User: The target is a DUF1508 domain-containing protein from Apibacter.

Target sequence: MFEIFKDKEGAFFFRLKEKNGQIILESDGYTQKTNCQKGISSVKRNSKNEDRFEVKQASNKKWMFSLKSGNGQLVGTSSYFDSETDAKNGVRTVMKTAPVSETVDLSK

Starting nanobody: QLQLVESGGGLVQAGGSLRLSCTASGETFRMGWFRQGPGKEREFVAVISVNSGATYYVDSVKGRFTISRDNAKNTLYLQMNSLKSEDTAVYYCAARLFGNIDLRYWGKGTRVTVSS

Co-folded model of the target and the binder:
């Protein structure tokens, strides 16, 4: 499930939650909600292609992945994982769930 | 607990420059600068996303201030050019973690005074 939320500075974000309620993917901030909504649509489209994901080790030695559009623009960043294998499983989870997930707007 | 330590504040003449630094003790998801001028509420200045490098500035500093980050040193910078008296404030480093909506970790602040 995608959730749209607004921080105290008024920036809009989305996050993708798994069935267990854990957040697996979060956006950068948007100044306008409409751009945040377009970002969710971009995740749904781009998550169908495994090549749009990049798995990497973060500076804290944990693992993460990013999702990019076809032109290389970052669309979402994962949580941290303890292993590369867990991060790759997270990629597959996003590929299966994001295209069919509904959106709830919590930004009000 | 995540700790943020700012440095680089001081007294500078109008038109001058300063570079602020903030070292974080751990991982962050977004980092930014806020400021509080005399008798004013704390206001947003600039933010950077740690992973993408995407930046955003309040209009009053756009073109004059540059936010950047050295990921290897876990250090956030604010290059402040063409300083004006209205930029006089205590500047605070702030960070938020993945998945947190409104939680912010704050440094103690560093004072910037711009004299005319």

Model: All structures and effects here are computed predictions, unconfirmed by experiment.

User: The binder's F29 rests against the target's E26 and T77. What does F29L do?

Model: The predicted effect is negative. The variant has no reliably modelled position on the target, so its contacts are unknown. Leucine may be a poor fit for a space that suits a flat ring.

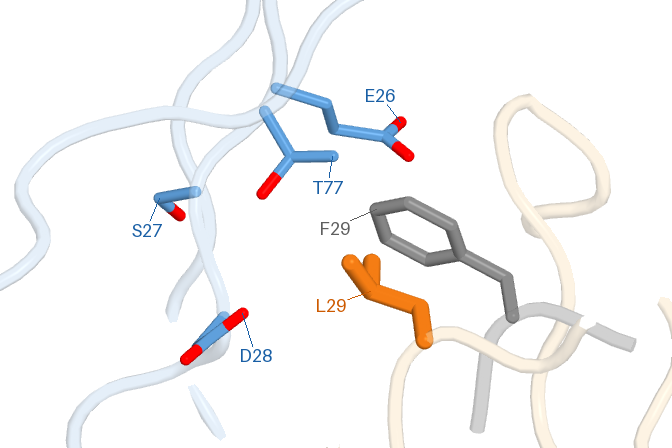
F29L is shown with the old side chain in gray, the new one in orange, and target residues E26, S27, D28 and T77 in blue. These views use one predicted model apiece and draw its polar contacts as dashes; the text goes by what most predictions agree on, which may be fewer bonds.

User: And F29S, at that same spot against the target's E26 and T77?

Model: This swap also has a negative predicted effect. The placement is again uncertain, and serine presumably offers too little surface to replace the ring. F29 stays.

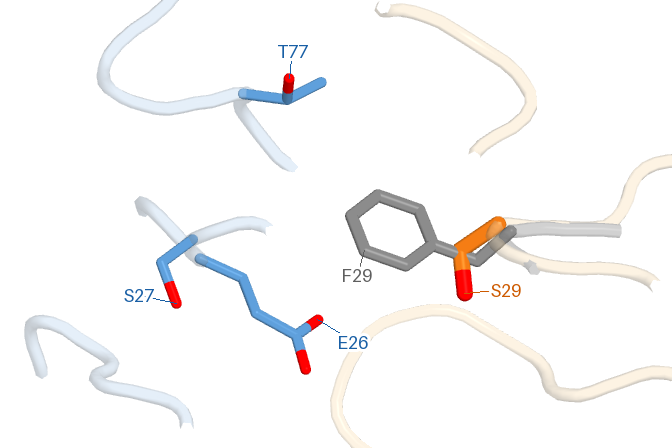
F29S is shown beside target residues E26, S27 and T77.

User: The binder's A54 only grazes the target's D28. What about A54R?

Model: Here the predicted effect is positive, and this variant becomes the working design. Arginine lies against D28 and forms a salt bridge with it, so a polar partner for that carboxylate probably helps. Elsewhere, the binder's E27 gains packing and a hydrogen bond with the target's Y80, while the binder's F44 loses contact with the target's E9.

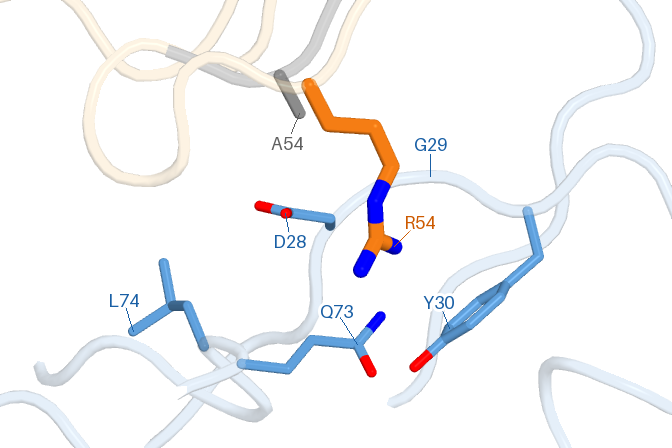
A54R is shown with target residues including D28, G29 and Y30.

User: The binder's F98 nestles among the target's I23, L25, E26, S78 and S79. How does F98I fare?

Model: The predicted effect is strongly negative. No dependable binding arrangement emerges. Isoleucine is still hydrophobic, which suggests that this patch needs the size and shape of the aromatic ring.

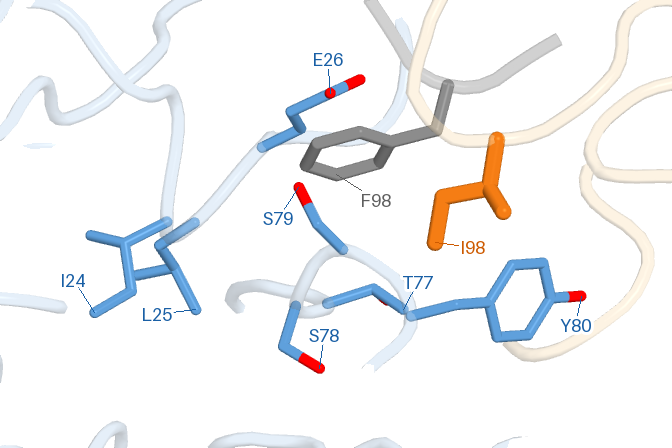
F98I is shown among target residues including L25, E26, S78 and S79.

User: The binder's E27 touches the target's N60 and Y80, with hydrogen bonds to S59, Y80 and the N60 backbone. What happens with E27S?

Model: The prediction is a negative effect. Serine loses those hydrogen bonds and only brushes N60 and Y80, probably because it is too short to lie along them.

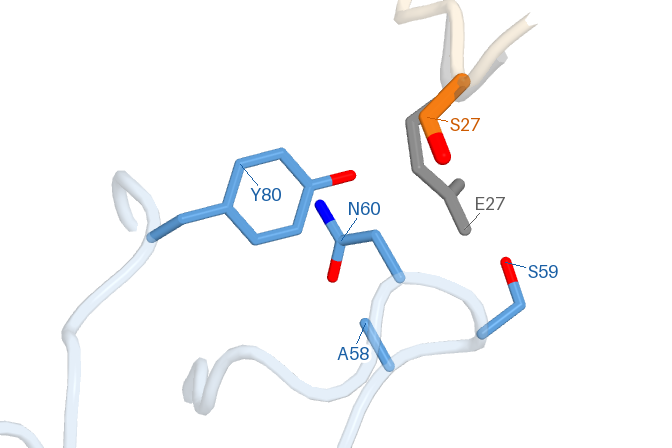
E27S is shown near target residues A58, S59, N60 and Y80.

User: What about Y56Q? The binder's Y56 hydrogen-bonds to the backbone of the target's G29.

Model: Its predicted effect is positive, so Y56Q joins A54R in the working design. Glutamine gives up that bond and makes only faint contact with the target's A11, while the binder's F44 returns to the target's E9. Removing the bulky ring may let this face settle better, though glutamine's own contacts do not explain the gain.

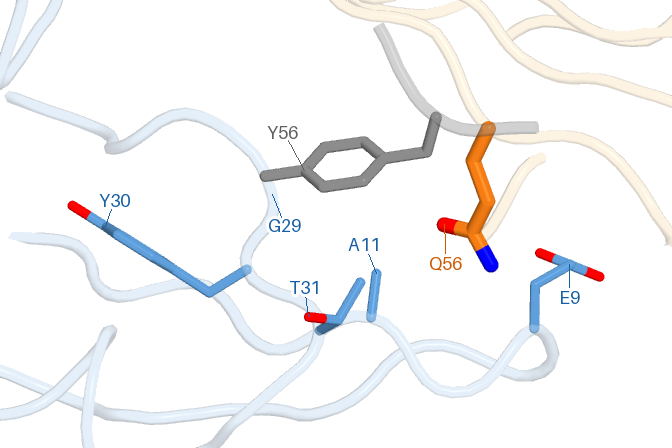
Y56Q is shown with target residues including E9, A11 and G29.

User: Back at the binder's F29, which leans on the target's E26 and T77, what does F29Y do?

Model: The effect is predicted to be negative. Tyrosine keeps both contacts and adds a hydrogen bond to the E26 backbone, so the contacts alone do not account for it. Partly burying the hydroxyl may cost more than the bond returns. Phenylalanine ranks above leucine, serine and tyrosine here.

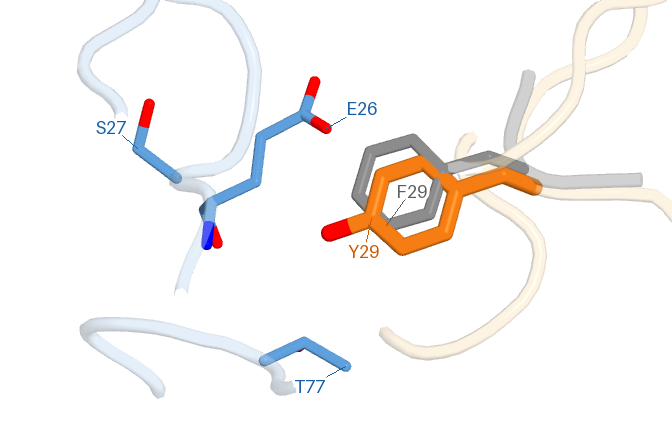
F29Y is shown next to target residues E26, S27 and T77.

User: The binder's G99 uses its backbone to hydrogen-bond with the target's R15 and E26. What follows from G99Q?

Model: A large negative effect is predicted. The backbone bonds disappear, and glutamine merely skims the target's R15 and I23. Glycine's small size and flexibility probably let the loop approach closely enough to make those bonds.

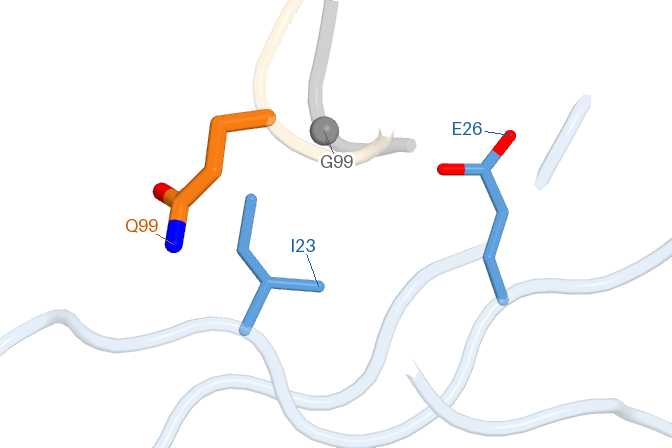
G99Q is shown alongside target residues I23 and E26.

User: The binder's R30 lies against the target's F13. How does R30F compare?

Model: It has a strongly negative predicted effect, and the complex is too uncertain to read contacts from. Phenylalanine could in principle pack with F13, but the target's acidic D7 and D28 are nearby and may favor a long, positively charged side chain.

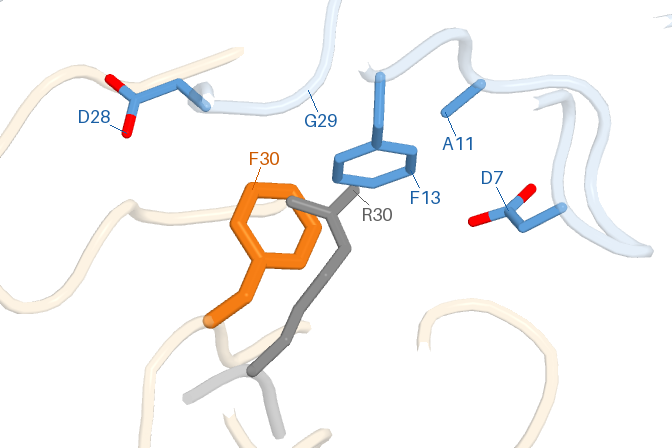
R30F is shown with target residues including D7, F13 and D28.

User: The binder's N100 has only glancing contact with the target's F5 and E26. What about N100E?

Model: The predicted effect is positive, and the working design now carries N100E along with A54R and Y56Q. Glutamate touches the same residues just as lightly, so the contacts leave this improvement unexplained.

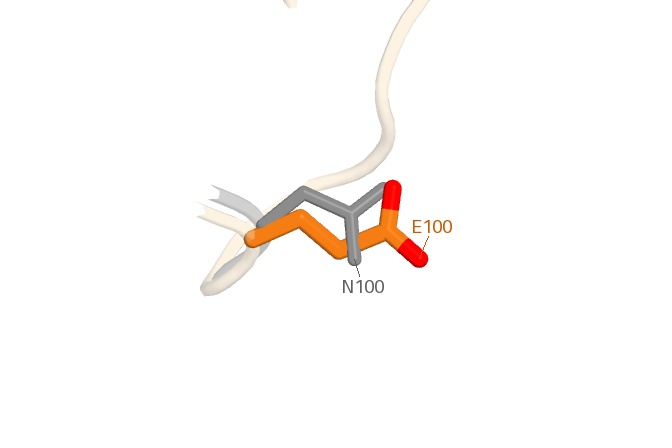
N100E is shown with no target residue close enough to be drawn.

User: What does F98S do, where the binder's ring meets the target's I23, L25, E26, S78 and S79?

Model: The predicted effect is negative by a wide margin. Serine hydrogen-bonds to E26, but the ring's packing is gone. The binder's F29 also loses the target's T77, while the binder's R54 gains a hydrogen bond to the target's G29 backbone. Together with F98I, this suggests that broad aromatic contact is what matters at this position.

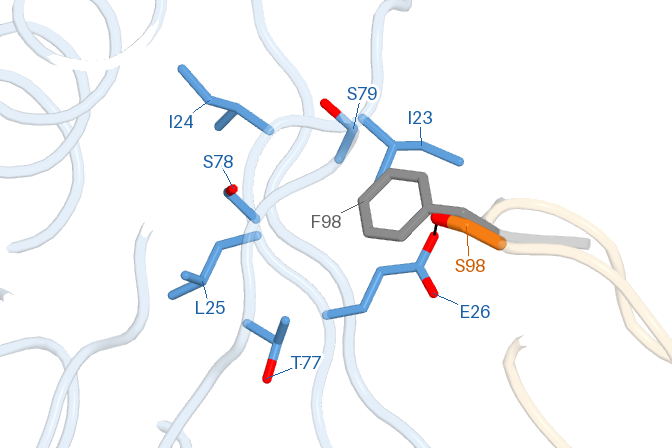
F98S is shown among target residues including I23, L25, E26, S78 and S79.

User: The binder's R54 presses against the target's D28 and forms a salt bridge with it. What happens with R54S?

Model: The predicted effect is about neutral, and the working design keeps R54. Serine hydrogen-bonds to D28. Since arginine outranks alanine and serine roughly matches arginine, a polar interaction with D28 may be enough, even without a positive charge.

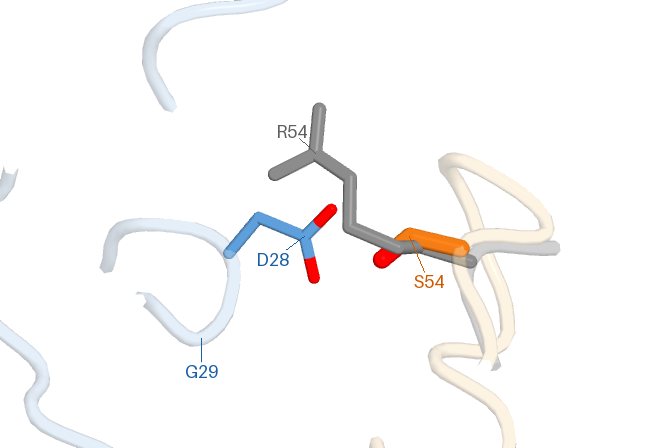
R54S is shown beside target residues D28 and G29.

User: And I101N? The binder's I101 sits against the target's F5.

Model: Essentially no change is predicted, so I101 stays. Asparagine still contacts F5, and both it and the backbone of the binder's E100 gain hydrogen bonds to the target's R15. Meanwhile, the binder's R54 loses its packing with the target's D28. The gains and losses may cancel.

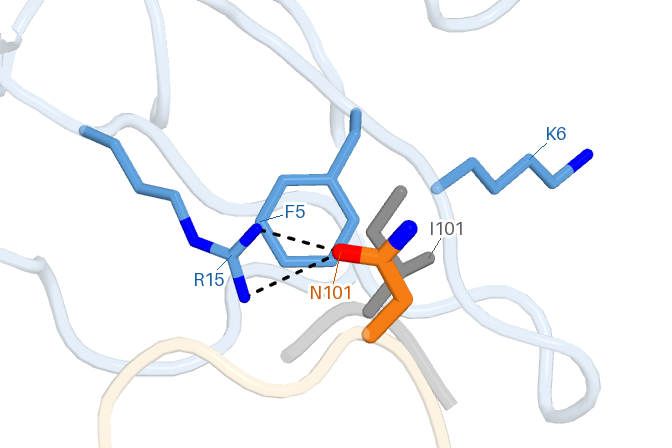
I101N is shown near target residues F5, K6 and R15.

User: In the working design, E27 lies along the target's N60 and Y80 and hydrogen-bonds to Y80. How does E27M do?

Model: It comes out roughly neutral in the prediction, and E27 is retained. Methionine keeps contact with N60 and Y80 without the hydrogen bond. Given the decline with serine, reach appears to matter more here than charge.

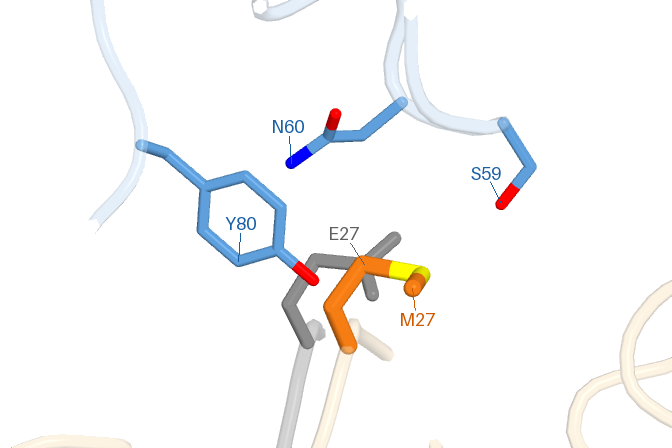
E27M is shown with target residues S59, N60 and Y80.

User: The binder's L103 hardly reaches the target's E9. What does L103K do?

Model: The predicted effect is strongly negative. Lysine finds no consistent partner on the target. The binder's R104 gains a salt bridge with E9, but its G99 loses the backbone bond to the target's R15, and its D102 loses both packing and a hydrogen bond with the target's K8. Leucine may support the loop shape that positions those neighbors.

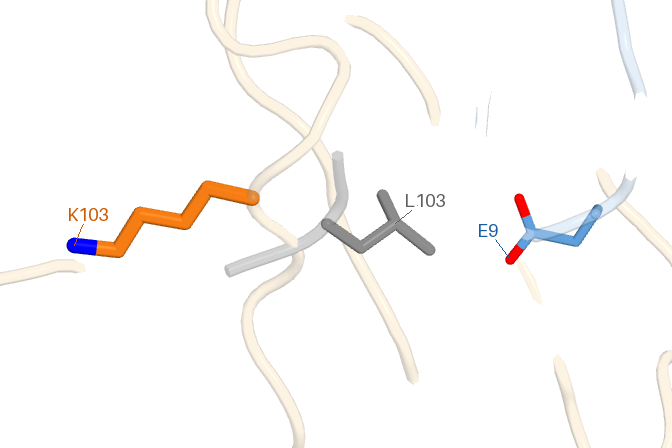
L103K is shown next to target residue E9.

User: The binder's R96 forms a salt bridge with the target's E26. What about R96F?

Model: This swap brings a large negative predicted effect. The nanobody cannot be placed with confidence. Phenylalanine cannot form the salt bridge, and probably leaves E26 without a countercharge within the interface.

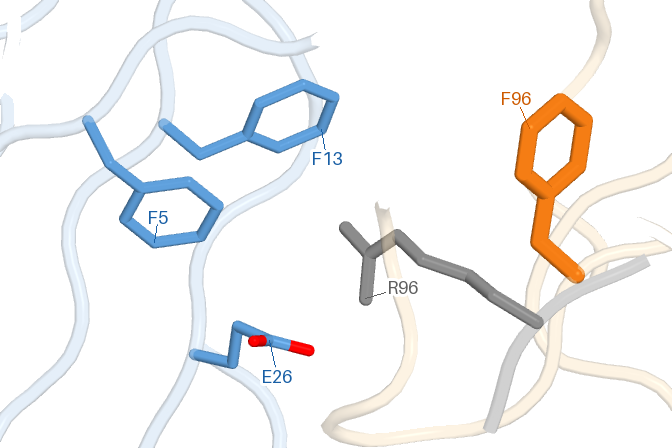
R96F is shown with target residues F5, F13 and E26.

User: Which design ranks best overall?

Model: The working design carrying A54R, Y56Q and N100E. It ranks far above the start, and its interface is predicted with confidence.

Final sequence: QLQLVESGGGLVQAGGSLRLSCTASGETFRMGWFRQGPGKEREFVAVISVNSGRTQYVDSVKGRFTISRDNAKNTLYLQMNSLKSEDTAVYYCAARLFGEIDLRYWGKGTRVTVSS

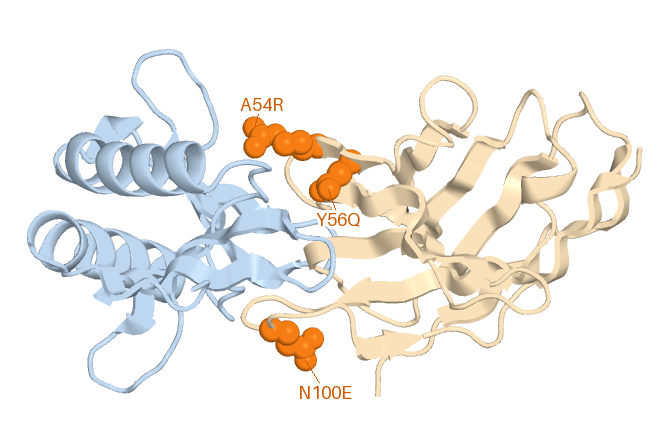
The whole final complex is shown with the target in pale blue, the binder in pale orange, and the side chains that differ from the start as orange spheres.

User: What does this target want from a binder?

Model: The predictions favor an interface built around the target's E26. The binder meets it with a positive charge at R96, a glycine backbone at G99 that also bonds to the target's R15, and phenylalanine rings at F29 and F98. The first ring extends to the target's T77, and the second covers its I23, L25, S78 and S79.

Around that core, they favor arginine at binder position 30, which in the final design contacts the target's F13 and forms a salt bridge with its D7. Binder position 27 suits a long side chain that reaches the target's N60 and Y80, and position 54 a polar partner for the target's D28. Position 101 accepts isoleucine or asparagine. The binder's Q56 and E100 are also preferred, for less clear reasons.

The predictions argue against replacing either ring, adding bulk at binder position 99, shortening position 27, trading the binder's R30 or R96 for phenylalanine, or putting lysine in place of its L103. They also caution against judging a swap by a new hydrogen bond alone, since F29Y and F98S both gain such a bond and still rank lower.